The target was D-aminoacyl-tRNA deacylase, an enzyme that removes D-amino acids from mischarged tRNAs. The site was a surface of loops and adjoining helical residues, and the binder was an antibody Fv.

Target sequence: MIALIQRALSASVVVEGNIVGEIGPGLLVLLGVEQGDTEQKAQRLCERVLGYRIFSDENDKMNLNVQQAGGSVLVVSQFTLVADTQKGMRPSFSRGAIPQEADRLYQYFVAQCRERGVKTETGLFAADMKVSLVNDGPVTFWLQV

Starting design: VH: QVQLQESGPGLVKPSETLSLTCTVSGFPVGEVNWHWVRQAPGKGLEWLGVINYDEVTHYNTPFTSRLTISVDTSKNQFSLKLSSVTAADTAVYYCAREEEVDLPHWGQGTLVTVSS VL: EIVLTQSPDFQSVTPKEKVTITCRASQSVAKILHWYQQKPDQSPKLLIKHAKTLESGIPSRFSGSGSGTDFTLTINSLEAEDAATYYCQQGYAYPWTFGQGTKLEIK

All structures and all statements about binding came from computation, not measurement. Numbering is sequential along each chain, and binder residues are marked heavy or light.

In the starting model, light Y92 lay against target P99 and Q100, with a backbone hydrogen bond to Q100 and a hydrogen bond to target D103. Heavy V101 and light I32 also met target P99, while light A93 and Y94 touched target Q100 and I98, respectively. Heavy E31 and Y53 engaged the target loop around S94, and light K31 and K52 reached target A126 and D128. Each design was compared with its parent, the best design up to that point.

The binder with light K31Y and light Y92N was predicted to be a far weaker hit than the parent. It could not be placed reliably on the target. Asparagine lacks the ring that light Y92 had laid against target P99 and Q100, and tyrosine added bulk where light K31 had met target A126, but the two effects could not be separated.

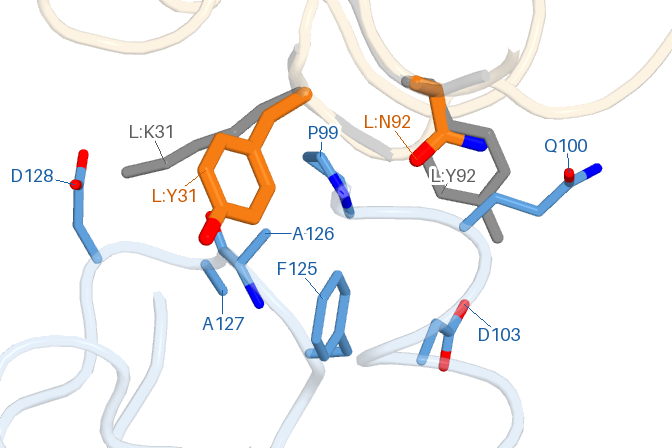
Light K31Y and Y92N are laid onto the parent's pose, with old side chains gray, new ones orange and target residues, including P99, Q100, D103 and A126, blue. Each close-up shows one of several predicted models, with close polar atoms joined by dashes; the text follows the consensus of the predictions, so the two can differ.

For heavy V32A, the computed outcome was flat for binding. Valine and alanine both only grazed target S94, so trimming this CDR-H1 side chain removed little from the interface.

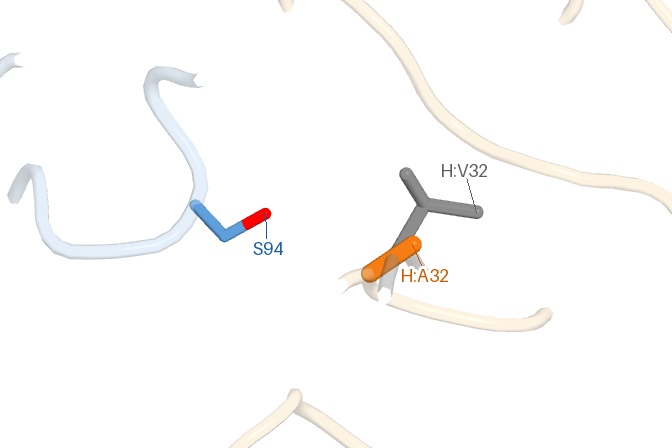
Heavy V32A is shown beside target S94.

After light K52R and light Y94T, the binder showed a large loss in predicted affinity. In the parent, light K52 formed a salt bridge with target D128 and light Y94 rested on target I98, but the variant gave no dependable structure. Arginine keeps the charge whereas threonine gives up the ring, which casts suspicion on light Y94T, although neither edit was tested alone.

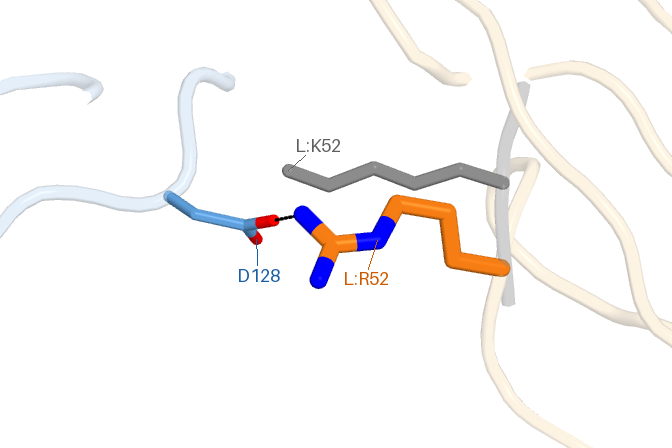
Light K52R is shown beside target D128.

With heavy E31I and heavy Y53H introduced, the predicted affinity held steady. The backbone hydrogen bond from heavy position 31 moved from target S94 to S92, and the smaller histidine kept contact with target S94 but not R95. The starting design remained the parent.

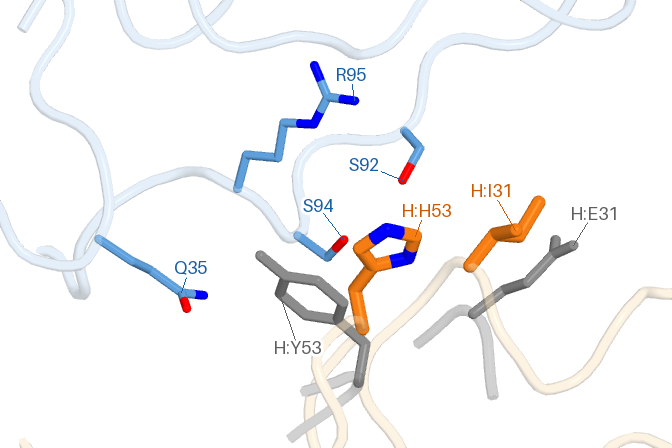
Heavy E31I and Y53H are shown with target Q35, S92, S94 and R95.

With heavy V101F, the modelled association with the target seemed to improve. Valine at this CDR-H3 position had reached only target P99, whereas phenylalanine also met target F79, A97 and I98. The larger ring probably covered a nonpolar patch that valine was too short to fill. This design became the parent.

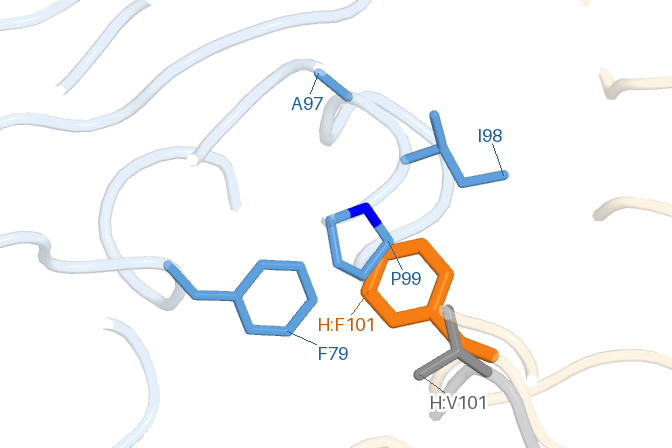
Heavy V101F is shown with target F79, A97, I98 and P99.

Light K31F gave a predicted hit comparable to the parent. This CDR-L1 position exchanged the salt bridge it had been making with target D128 for packing against target L124, A126 and A127. Elsewhere, light K52 paired with target E16 and light Y92 packed against target D103, while heavy F101 lost target F79 and I98. The gains and losses may have cancelled, and the edit was not kept.

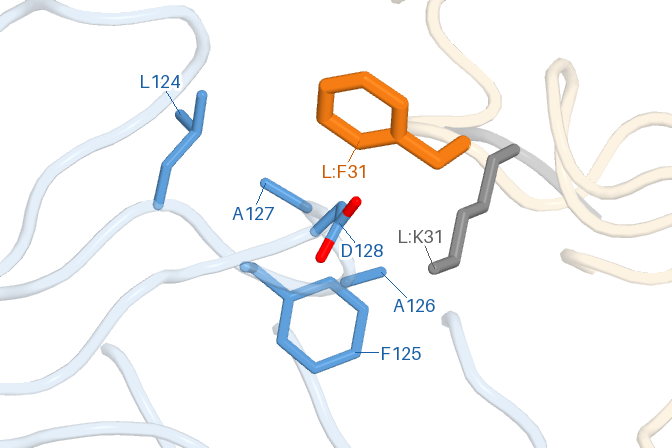
Light K31F is shown with target L124 through D128.

The computed effect of heavy Y53N on binding was neutral. The CDR-H2 tyrosine had lain against target Q35, S94 and R95, which asparagine only brushed. Ring packing on this polar surface therefore appeared to contribute little. The parent was retained.

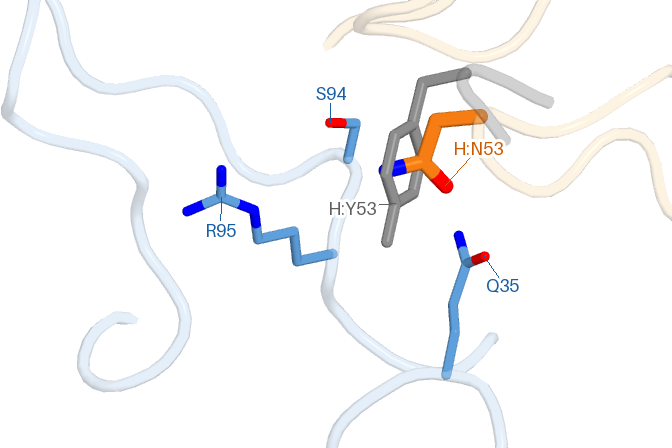
Heavy Y53N is shown with target Q35, S94 and R95.

After light Y92I, the binder lost predicted affinity relative to the parent. Isoleucine kept the contact with target P99 and the backbone hydrogen bond to target Q100, but no longer packed against Q100. New contacts between heavy N33 and target S94 did not make up the difference. A flat ring at this CDR-L3 position probably spanned the helical surface better than a branched chain.

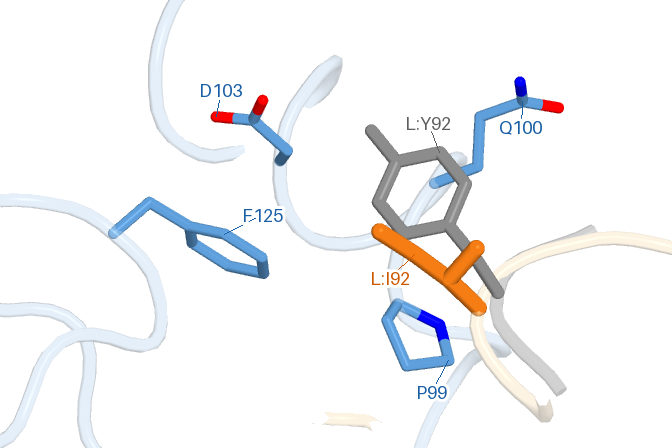
Light Y92I is shown with target P99, Q100, D103 and F125.

With heavy F101M and light Y92H introduced, the predicted affinity fell sharply. No trustworthy complex emerged, so the new contacts were unknown. Flexible methionine replaced the ring on target F79 and A97 through P99, and a smaller, more polar histidine replaced the ring on target P99 and Q100. Disturbing both may have undermined the centre of the interface.

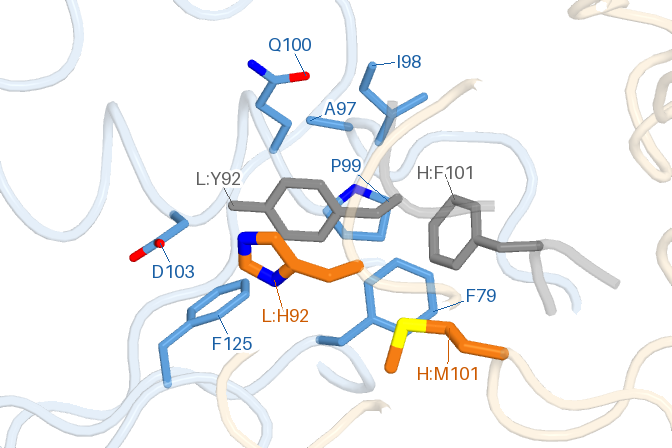
Heavy F101M and light Y92H are shown with target residues including F79, A97, I98, P99 and Q100.

With light I32F, the modelled association appeared to strengthen. Phenylalanine kept the contact that isoleucine had made with target P99 and extended to target A126, although light K31 lost its salt bridge to target D128. Nonpolar packing that linked the helix to the neighbouring loop was apparently worth more than that charge pair. The edit was carried forward.

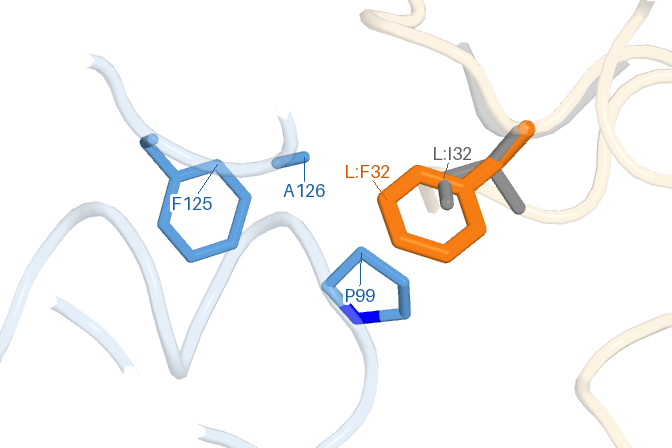
Light I32F is shown with target P99, F125 and A126.

The binder with heavy V32G was predicted to be a stronger hit than the parent. Glycine, like valine, scarcely reached target S94, but its neighbours changed. Heavy E31 formed a salt bridge with target K87, and heavy N33 settled against target S94 and hydrogen-bonded to its backbone, while light Y92 lost a hydrogen bond to target D103. Since alanine had made no difference in an earlier parent, the backbone freedom of glycine was a likelier cause than small size alone. This design became the parent.

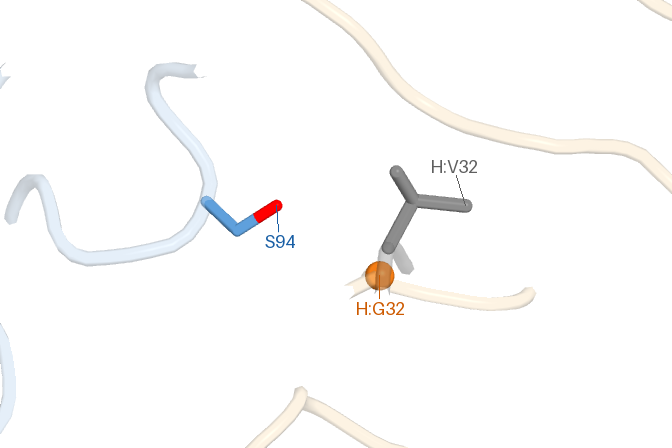
Heavy V32G is shown beside target S94.

For heavy N33P, the computed outcome was negative for binding. Proline still touched target S94 but lost the hydrogen bond to its backbone. Proline has no hydrogen-bond donor and also stiffens a loop, and either property could have explained the decline.

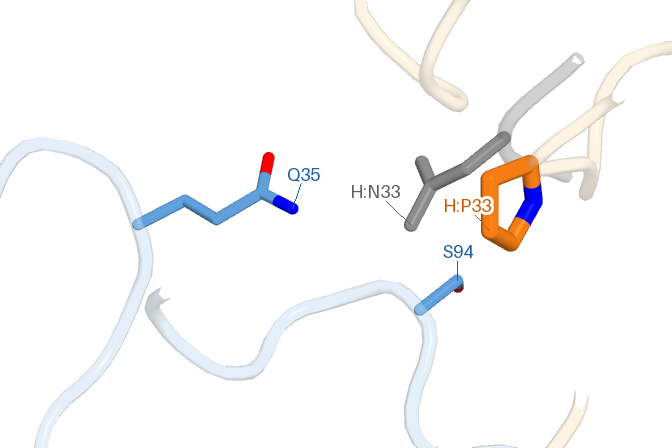
Heavy N33P is shown with target Q35 and S94.

After heavy E100F and light W96M, predicted affinity was on a par with the parent. Heavy F100 added target F79 to the contact that glutamate had made with target F93, and light position 96 stayed at the fringe of target I98. The extra aromatic packing either mattered little or was offset by the loss of tryptophan. Neither edit was kept.

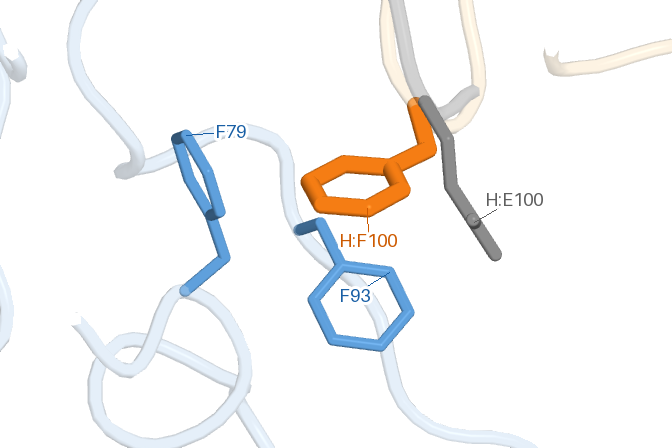
Heavy E100F is shown with target F79 and F93.

With light G91I introduced, the predicted affinity fell. Glycine had skimmed target I98 and P99, and isoleucine skimmed only P99, while heavy F101 gained contact with target G96 and light F32 with target F125. These contacts did not explain the loss, though a bulky branched residue may have strained CDR-L3.

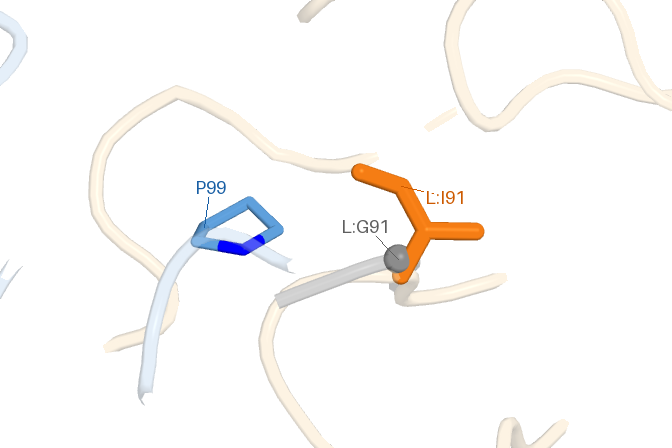
Light G91I is shown beside target P99.

With heavy D54N and light A30I, the modelled association seemed to improve. Light A30 had hardly reached target A126, whereas isoleucine packed against target F125, a suitable partner for an aliphatic side chain. Heavy position 54 lost its charge and remained in marginal contact with target Q35. The new packing offered a plausible explanation, but neither edit was isolated. Both were carried forward.

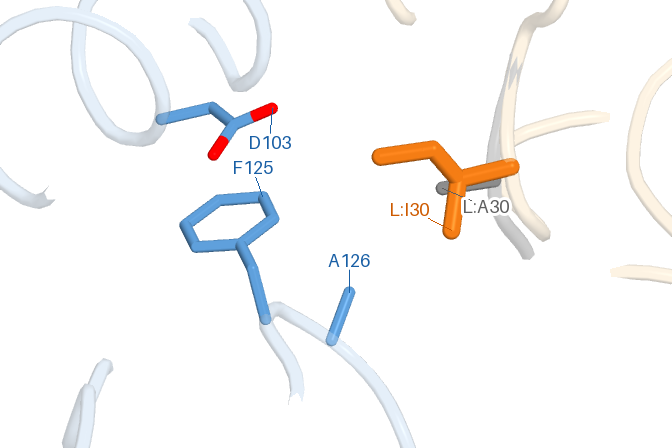
Light A30I is shown with target D103, F125 and A126.

Heavy F101W with light Y92F gave a predicted hit comparable to the parent. Tryptophan kept target F79, A97 and P99, and traded contact with target I98 for a hydrogen bond to the A97 backbone. Light F92 preserved the packing on target P99 and Q100 and the backbone hydrogen bond, suggesting that the tyrosine hydroxyl was dispensable. The parent was retained.

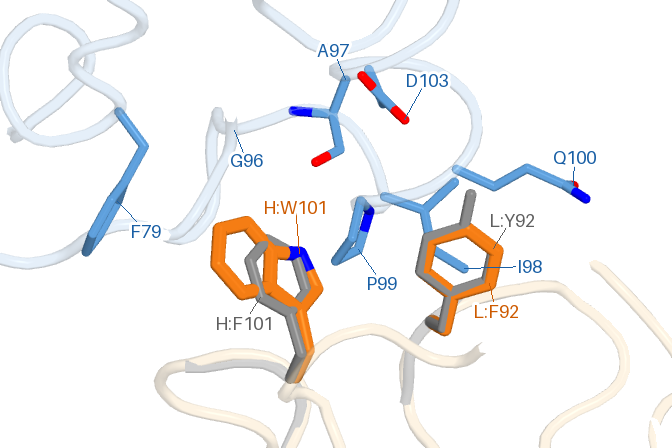
Heavy F101W and light Y92F are shown with target F79, G96 through Q100, and D103.

For light F32W, the computed outcome was flat for binding. Tryptophan added target F125 to the existing contacts with target P99 and A126. Phenylalanine had perhaps already supplied most of the useful packing, and the edit was not kept.

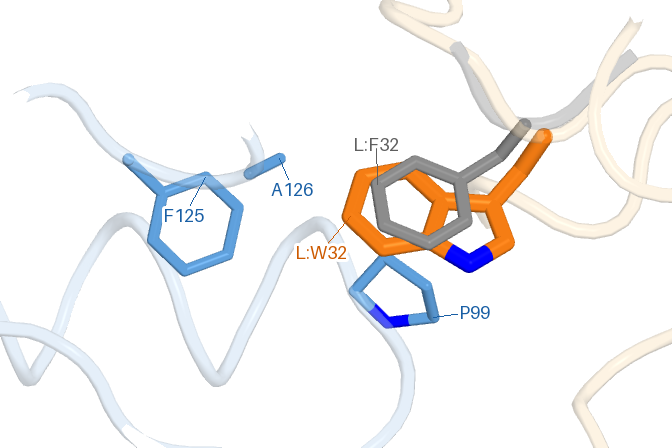
Light F32W is shown with target P99, F125 and A126.

The best design overall carried heavy V32G, D54N and V101F with light A30I and I32F. Its predicted binding was far better than that of the starting design, and its interface was modelled with confidence.

Final design: VH: QVQLQESGPGLVKPSETLSLTCTVSGFPVGEGNWHWVRQAPGKGLEWLGVINYNEVTHYNTPFTSRLTISVDTSKNQFSLKLSSVTAADTAVYYCAREEEFDLPHWGQGTLVTVSS VL: EIVLTQSPDFQSVTPKEKVTITCRASQSVIKFLHWYQQKPDQSPKLLIKHAKTLESGIPSRFSGSGSGTDFTLTINSLEAEDAATYYCQQGYAYPWTFGQGTKLEIK

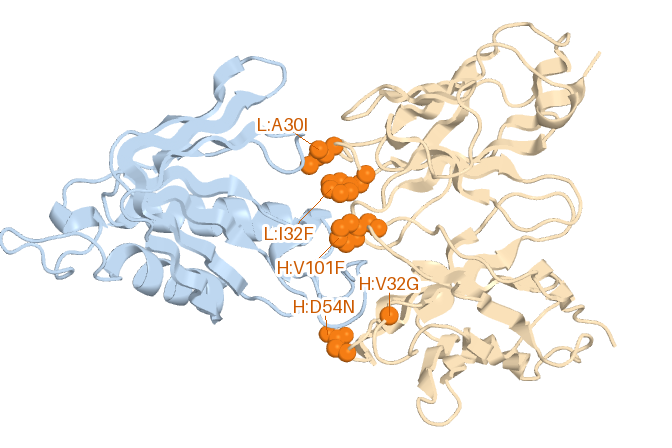
The whole final complex is shown with the target pale blue, the binder pale orange and the side chains that differ from the start as orange spheres.

Against this target, the predictions favored aromatic side chains gathered around target P99. Heavy position 101 did best with a large ring reaching target F79 and A97, and light position 32 with a ring extending to target A126. Phenylalanine sufficed at both, and designs with tryptophan did no better. Light position 92 was best served by tyrosine or phenylalanine across target P99 and Q100. On the weaker evidence of paired edits, the predictions also favored light I30 against target F125 and keeping light Y94 against target I98.

On the polar side of the site, they favored glycine at heavy position 32 and a hydrogen bond from heavy N33 to the backbone of target S94, while heavy positions 31 and 53 tolerated the substitutions tried. They argued against proline at heavy position 33, a bulky residue in place of light G91, and replacing the rings around target I98 through Q100 with smaller or non-aromatic side chains.